User: What surface does this nanobody cover on its target, a gamma-glutamylcyclotransferase family protein from Planctomycetia?

Target: MASAITLLFVYGTLKRGGRNYPRIADQEFVAEVATAARYRVVDLGPYPGLIRDAVNGLAVHGELFAVDARGLAELDEFEDVPNLFVRDLVEIPGYESVWAYYTNVPAPAGARTGDRWPLAGGSGRDS

Starting binder: EVQLVESGGGLVQAGGSLRLSCVASGITVSTSYLAWYRQPPGNERDWVATIVYNKTFYADSVKGRFTVSRDNAKNTLYLQMNSLEPEDTATYYCWDGFNNIWGQGTLVTVSS

Computed backbone of the complex, before any changes:
């Protein structure tokens, strides 16, 4: 029985070499990619989040995985969807219908942002 | 109006313990997104611990030594700090994430 495949862009601790990579390691790595320049990675404290920034956005660097329905359900639970994160479309040049986890809680005022995790000059090295 | 008031800071010897309190008004701590941050002298504010919904998170540098908790009856967030080290010296701030409000801070000094 074939299951649906979702293209998922990961930018934080789920990336290969990240501390939570084991959560996605059974899914297919597709490519290293960057988003359109409409986003930012934000330091939420415990982990990074993704936010939209249409005016001053960056091309966020990350990795693309092909994830089956079971894997996606497990990742949604891990990301505490919809409380901490929501999954929605992200624009990745060269790919259609790519999904990402966006933060669904506010970042602290003055939180550091950037185009990749870990952030340049970041205080925490948790990937 | 949301207000957060920290207390419990002071001078303590290395290896000691302190409990910080953050008394909230204008929010209900049981349903809030709350965190502790600290700012060492001359340095940037660093994340320490978060409690959001029913999940807790800790910075690696404090994991196993610090515990965040709530007392809903007193509408108060706590930070229990054990096995304190001189590197824990900082002003500690409580933060309400949904309203983006900071407390005034409470100074913790850990002497060697």
């Amino acid at each position: 029985m074939a299951s649906a495949i979702t293209l998922l862009f990961v930018y934080g601790t789920l990336k290969r070499g990240g501390r939570n990579y084991p959560r996605i390691a059974d899914q297919e790595f597709v490519a290293e990619v960057a988003t359109a320049a409409r986003y930012r990675v934000v330091d939420l404290g415990p982990y990074p989040g993704l936010i939209r920034d249409a005016v001053n956005g960056l091309a966020v660097h990350g990795e693309l995985f092909a994830v089956d329905a079971r894997g996606l359900a497990e990742l949604d639970e891990f990301e505490d969807v919809p409380n901490l994160f929501v999954r929605d479309l992200v624009e990745i040049p060269g790919y259609e219908s790519v999904w990402a986890y966006y933060t669904n809680v506010p970042a602290p005022a003055g939180a550091r942002t950037g185009d990749r995790w870990p952030l340049a000059g970041g205080s925490g090295r948790d990937s | 109006e949301v207000q957060l008031v920290e207390s419990g800071g002071g001078l303590v010897q290395a290896g000691g313990s302190l409990r910080l309190s953050c008394v909230a008004s204008g929010i209900t701590v049981s349903t809030s997104y709350l965190a502790w941050y600290r700012q060492p002298p001359g340095n940037e504010r660093d994340w320490v611990a978060t409690i959001v919904y029913n999940k807790t998170f800790y910075a690696d540098s404090v994991k196993g030594r610090f515990t965040v908790s709530r007392d809903n009856a007193k509408n108060t967030l706590y930070l229990q700090m054990n096995s304190l080290e001189p590197e824990d010296t900082a002003t500690y701030y409580c933060w309400d994430g949904f309203n983006n409000i900071w407390g005034q801070g409470t100074l913790v000094t850990v002497s060697s």

Expert: It covers a patch of loops. Binder Trp47 lies on target Gly45 and Pro46, with Phe57 on target Pro46 and Tyr47. Binder Tyr53 and Val52 meet target Asn83 and Leu84, respectively. Binder Tyr33 and Phe98 cover target Val105, while Tyr37, Trp95 and Trp102 surround target Pro108. Numbering is sequential, not an antibody scheme. All structures and outcomes here are computed, not measured.

User: Binder Tyr33 in CDR1 and Phe98 in CDR3 touch target Val105, and Phe57 in CDR2 touches target Pro46 and Tyr47. What do Y33L, F57T and F98D do to binding?

Expert: Predicted binding becomes much weaker, and no reliable pose emerges. Removing three rings probably strips away too much nonpolar contact.

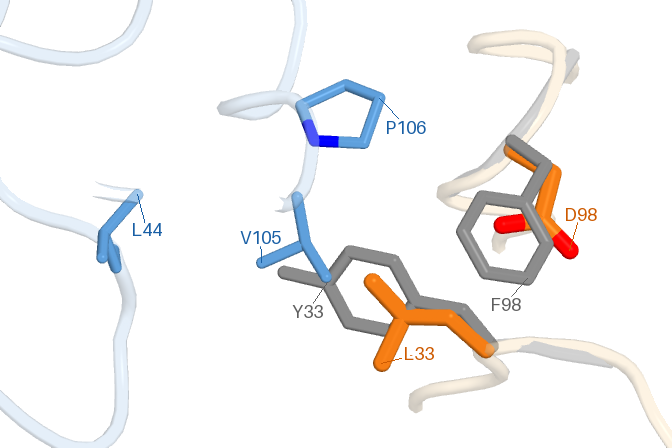
Y33L and F98D on the earlier pose near target Leu44, Val105 and Pro106, with old side chains gray, new ones orange and target residues blue. Each close-up shows one of several predicted models, with close polar atoms joined by dashes; only those that persist from model to model count as bonds in the text.

User: In CDR3, Gly97 grazes target Pro106, Phe98 covers target Val105, and Asn100 brushes target Pro108 and Ala109. If I introduce G97I, F98M and N100W, does binding go down?

Expert: Yes, it drops sharply in the prediction, leaving the pose uncertain. Added bulk may crowd the target loop, and replacing glycine may restrict CDR3's backbone.

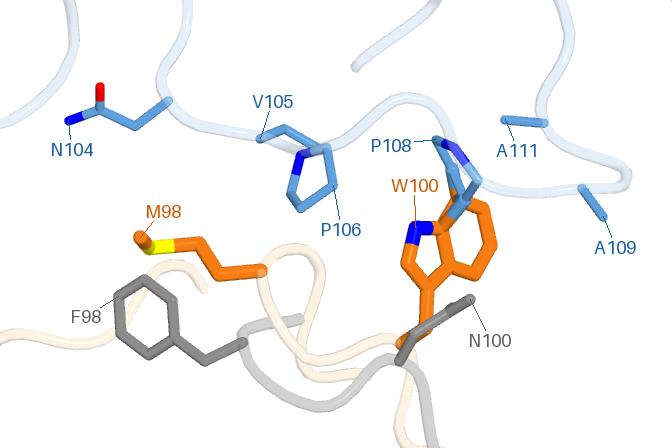
N100W and F98M beside target Val105, Pro106, Pro108 and Ala109.

User: Does the binder do better with F57T and N100L, replacing the ring on target Pro46 and Tyr47 and the light touch on target Pro108 and Ala109?

Expert: No, it is predicted to do far worse, with no dependable placement. Threonine probably cannot supply the flat face that phenylalanine offers those two target rings.

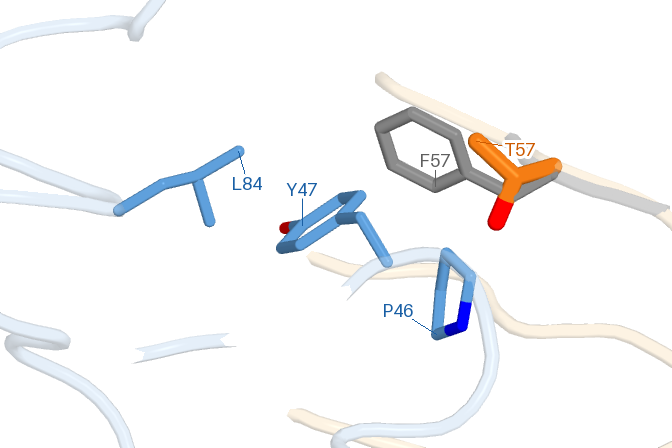
F57T on the earlier pose, with target Pro46, Tyr47 and Leu84.

User: Binder Tyr33 rests on target Val105, and Trp95 in CDR3 on target Pro108. Would Y33N and W95K tighten or loosen the grip?

Expert: Loosen it, according to the model, which cannot settle on a pose. A small amide and a charged chain seem poor substitutes for rings against valine and proline.

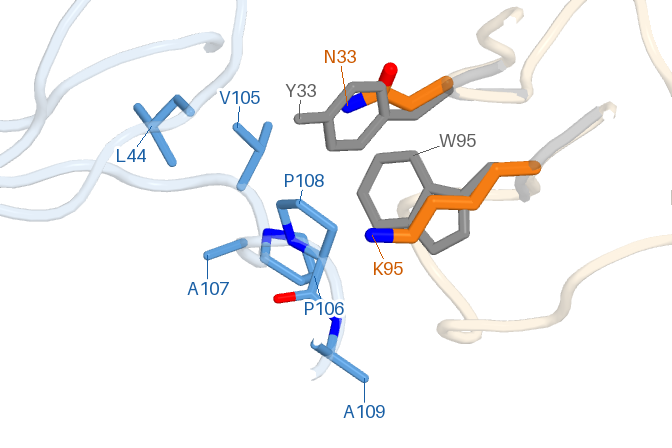
Y33N and W95K on the earlier pose, along target Val105 to Ala109.

User: Val29 and Thr31 in CDR1 make no stable target contact, and binder Asn100 only skims target Pro108 and Ala109. Is the V29I, T31D, N100D mutant an improvement?

Expert: Yes, a large predicted improvement, and it becomes the baseline. Binder Ile29 and Asp31 still lack stable contacts, and Asp100 still only skims the target. Elsewhere, framework Asp60 gains a salt bridge with target Arg19, while binder Tyr37 stops packing against target Pro108. The binder may sit a little differently, but contacts at the substituted positions don't explain the gain.

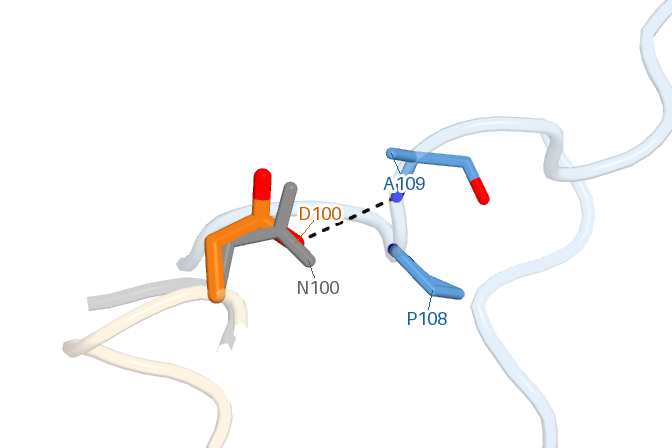
N100D beside target Pro108 and Ala109.

User: In this baseline, Tyr53 in CDR2 lies against target Asn83 and Leu84, and Phe98 against target Val105 and Pro106. What is the verdict on Y53W and F98W: tighter, looser or the same?

Expert: Much looser, by prediction, and without a trustworthy pose. Both positions stay aromatic, so the larger rings may simply not fit.

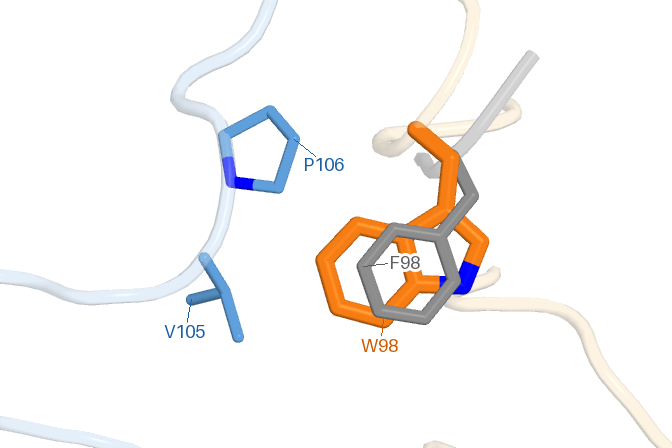
F98W on the earlier pose, next to target Val105 and Pro106.

User: Binder Tyr53 covers target Asn83 and Leu84, and Phe57 covers target Pro46 and Tyr47. What consequence do Y53Q and F57M have?

Expert: Computed binding becomes far weaker, and the placement is unresolved. Flexible chains probably cover these two loops less well than rigid rings do.

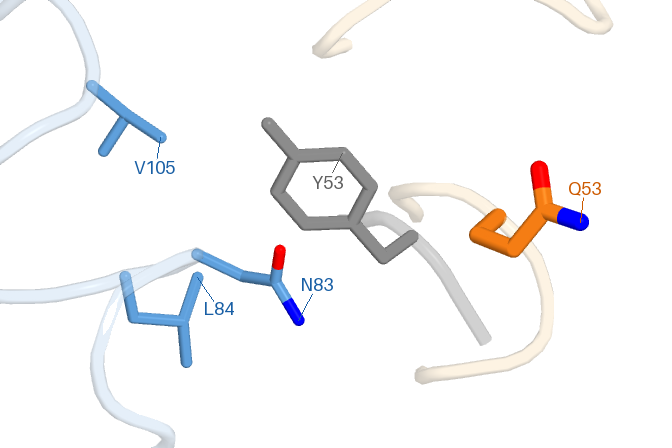
Y53Q on the earlier pose, near target Asn83, Leu84 and Val105.

User: Thr50 in CDR2 touches target Pro46, and binder Trp95 spans target Ala107 and Pro108. If I introduce T50I and W95L, does binding go down?

Expert: Yes, it is expected to drop. Binder Ile50 keeps target Pro46, but Leu95 reaches only target Pro108. Framework Trp47 gains a hydrogen bond to the backbone of target Gly45, while the salt bridge to target Arg19 disappears. The new bond apparently fails to offset the lost coverage and charge pairing.

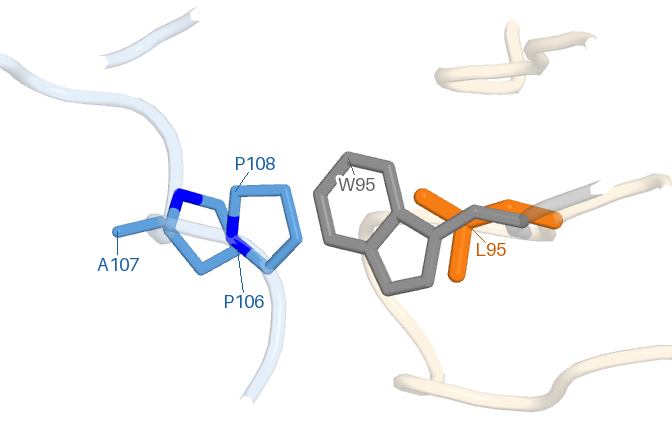
W95L with target Pro106, Ala107 and Pro108.

User: Binder Thr50 and Phe57 share target Pro46, and Phe57 also meets target Tyr47. Is binding better with T50L and F57L?

Expert: No, it is modelled as far worse, with no clear pose. Leucine is nonpolar like the proline it would face, which suggests that shape matters here as well.

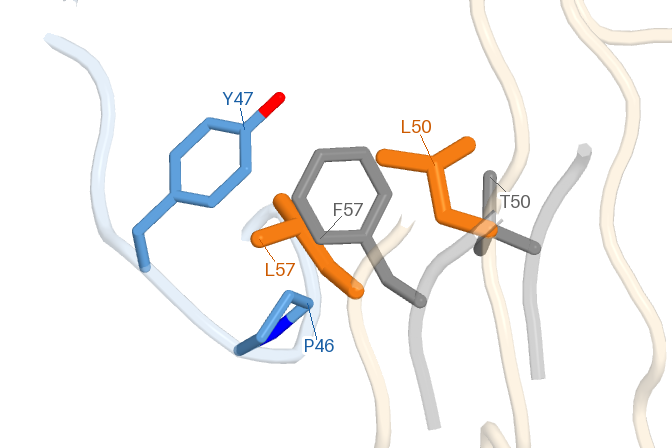
F57L and T50L beside target Pro46 and Tyr47.

User: Binder Tyr33 now lies on target Val105 and Pro106 and hydrogen-bonds to the Pro106 backbone, while Thr50 touches target Pro46. Would Y33W and T50L tighten or loosen the grip?

Expert: Loosen it greatly, the prediction says, and no convincing pose remains. Tryptophan lacks tyrosine's hydroxyl, and two larger side chains may crowd the interface.

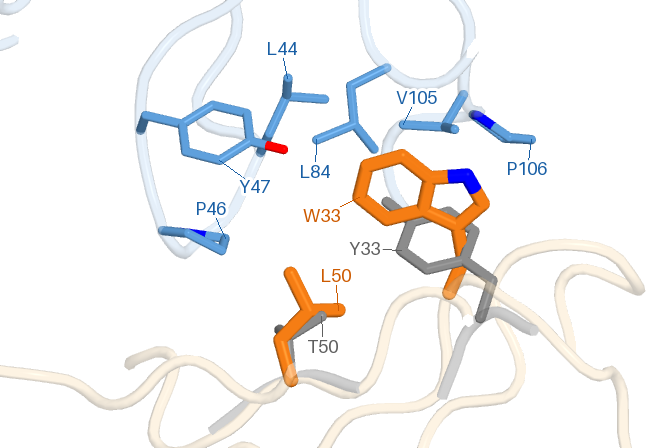
Y33W and T50L on the earlier pose, among target Pro46, Tyr47, Val105 and Pro106.

User: Thr28 in CDR1 and Thr56 in CDR2 have no lasting contact with the target. Is the T28D, T56I mutant an improvement over the baseline?

Expert: Yes, a predicted improvement, so both substitutions join the baseline. Neither new residue makes a lasting contact either. An indirect effect on the binder's loops is possible, but the contacts offer no explanation.

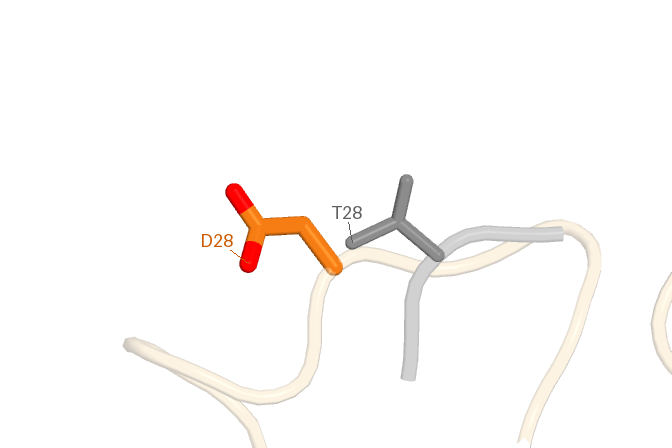
T28D, with the earlier binder overlaid on the mutant's pose and no target residue near enough to draw.

User: Binder Tyr53 still meets target Asn83 and Leu84, and Asp100 now rests on target Ala109 and hydrogen-bonds to its backbone. What is the verdict on Y53F and D100G?

Expert: Looser, as computed. Binder Phe53 keeps both target neighbors, whereas Gly100 has no stable contact. Losing the hold on target Ala109 is the likelier cause, though the missing tyrosine hydroxyl could contribute.

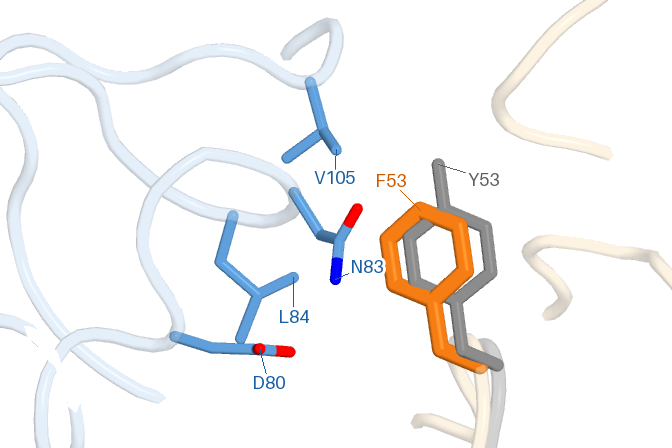
Y53F near target Asp80, Asn83, Leu84 and Val105.

User: Binder Tyr33 holds target Val105 and Pro106, Trp95 covers target Ala107 and Pro108, and Phe98 now packs only against target Pro106. What follows from Y33E, W95Y and F98W?

Expert: Predicted binding becomes much weaker, with no credible pose. Glutamate would put a charge against nonpolar side chains, and the two resized rings may fit this stretch poorly.

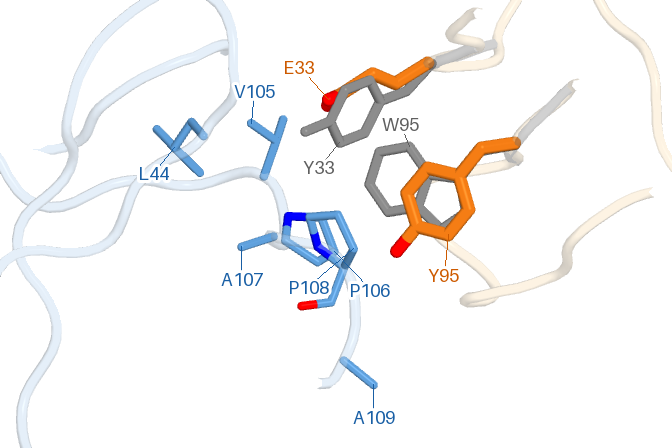
Y33E and W95Y on the earlier pose, along target Val105 to Ala109.

User: Binder Tyr53 sits on target Asn83 and Leu84, and Phe57 on target Pro46 and Tyr47. If I introduce Y53M and F57W, does binding go down?

Expert: Yes, it falls steeply in the model, and the pose is unclear. Methionine gives up a flat face, while tryptophan may be too large for phenylalanine's place.

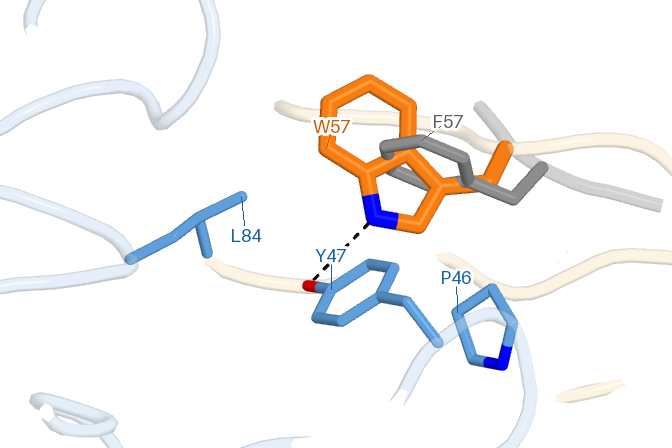
F57W beside target Pro46, Tyr47 and Leu84.

User: Binder Thr50 touches target Pro46, Phe98 touches target Pro106, and Asp100 bonds to target Ala109. Is binding better with T50I, F98Y and D100S?

Expert: No, it is predicted to be far worse, with no firm placement. Serine may be too short for the backbone bond, and either enlarged side chain could disturb packing against the prolines.

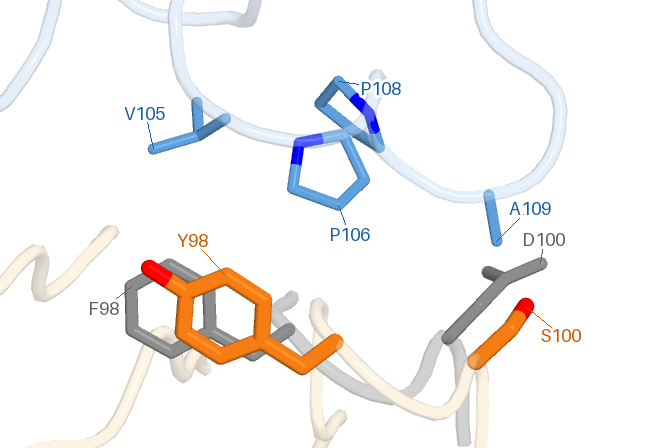
F98Y and D100S near target Val105, Pro106, Pro108 and Ala109.

User: At target Pro106, binder Tyr33 makes its hydrogen bond, Phe98 packs and Gly97 makes glancing contact. Would Y33F, G97K and F98S tighten or loosen the grip?

Expert: Loosen it considerably, by prediction, with no reliable pose. Phenylalanine cannot make that bond, serine offers little packing surface and lysine adds bulk, so the whole fit around this proline probably suffers.

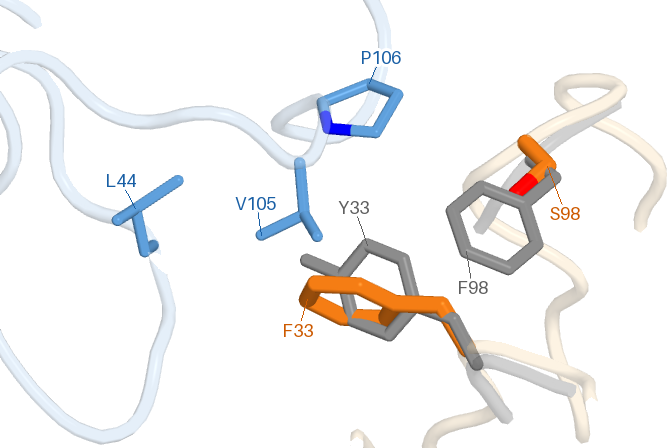
Y33F and F98S on the earlier pose, with target Leu44, Val105 and Pro106.

User: Binder Tyr53 contacts target Asn83 and Leu84, Phe57 contacts target Pro46 and Tyr47, and Asp100 holds target Ala109. Is the Y53R, F57Y, D100N mutant an improvement?

Expert: No, it is a large predicted step backward, and the pose is undetermined. Arginine may suit target Leu84 poorly, but the added hydroxyl or the lost negative charge could also be responsible.

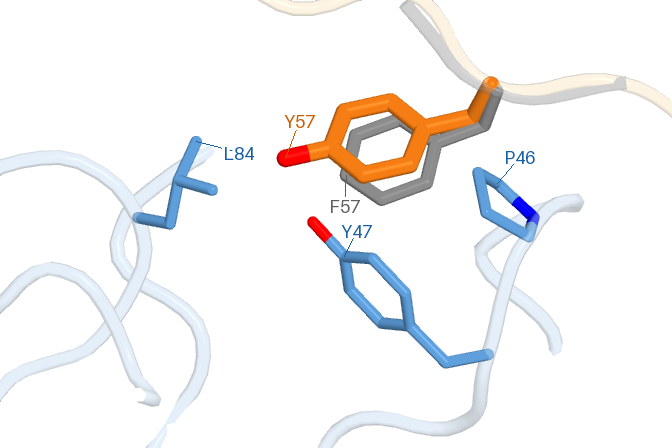
F57Y on the earlier pose, next to target Pro46, Tyr47 and Leu84.

User: Binder Tyr33 and Phe98 both press on target Pro106, with Tyr33 also reaching target Val105. What is the verdict on Y33W and F98L?

Expert: Far looser in the model, which yields no dependable pose. Enlarging one ring and removing the other probably spoils their joint fit, besides sacrificing the tyrosine's hydrogen bond.

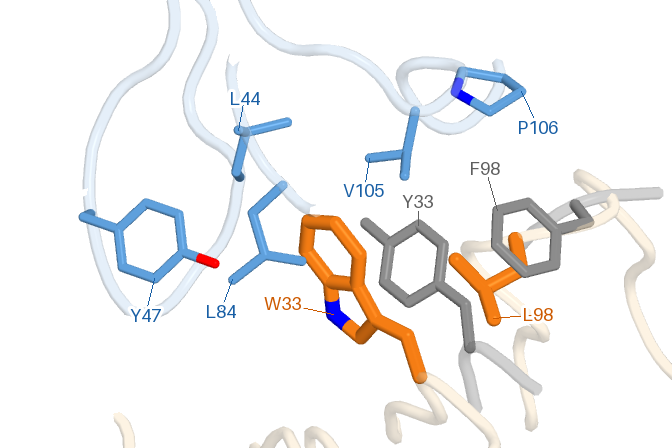
Y33W and F98L near target Leu44, Val105 and Pro106.

User: Binder Trp95 covers target Ala107 and Pro108, and Phe98 covers target Pro106. What consequence do W95G and F98D have?

Expert: Binding is expected to become much weaker, and no clear placement survives. Glycine probably leaves a gap, while aspartate brings a charge to a nonpolar ring.

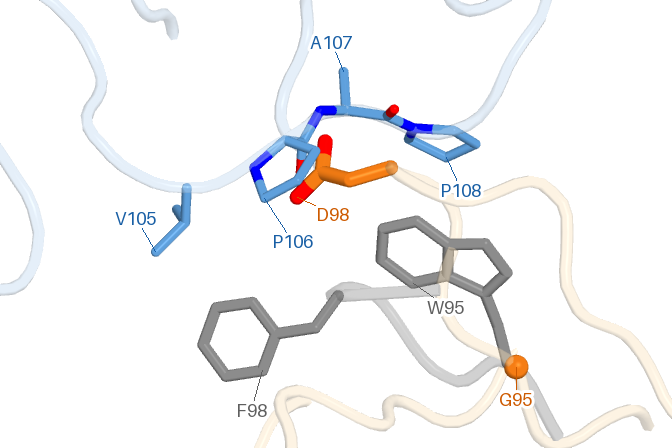
F98D and W95G on the earlier pose, along target Val105 to Pro108.

User: Which design comes out best overall?

Expert: The baseline carrying T28D, V29I, T31D, T56I and N100D. It is predicted to bind far better than the starting binder, and its interface is modelled with confidence.

Final binder: EVQLVESGGGLVQAGGSLRLSCVASGIDISDSYLAWYRQPPGNERDWVATIVYNKIFYADSVKGRFTVSRDNAKNTLYLQMNSLEPEDTATYYCWDGFNDIWGQGTLVTVSS

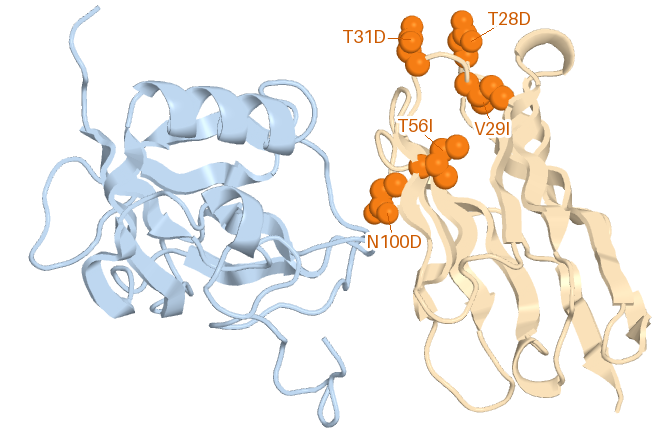
The whole final complex, with the target pale blue, the binder pale orange and side chains that differ from the start as orange spheres.

User: So what does this target want from a binder?

Expert: The predictions favor aromatic rings of the original sizes against its proline-rich surface. Binder Tyr33 covers target Val105 and Pro106 and bonds to the backbone, Phe98 adds to the cover on target Pro106, and Trp95 and Trp102 meet target Pro108. Binder Trp47, Phe57 and the small Thr50 gather around target Pro46. Binder Val52, Tyr53 and Lys55 lie against target Leu84, where phenylalanine at binder position 53 also keeps the contact.

They also favor two binder aspartates: Asp100 at the backbone of target Ala109, and Asp60 paired with target Arg19, although binder Lys63 puts a like charge near that arginine.

Avoid shrinking, enlarging or charging the contact rings, or adding bulk at binder positions 50 and 97, since every mutant that does so has weaker predicted binding. Substitutions always come in groups here, so no single one has an isolated effect. Both predicted gains leave the rings intact and mostly change residues outside the contact surface.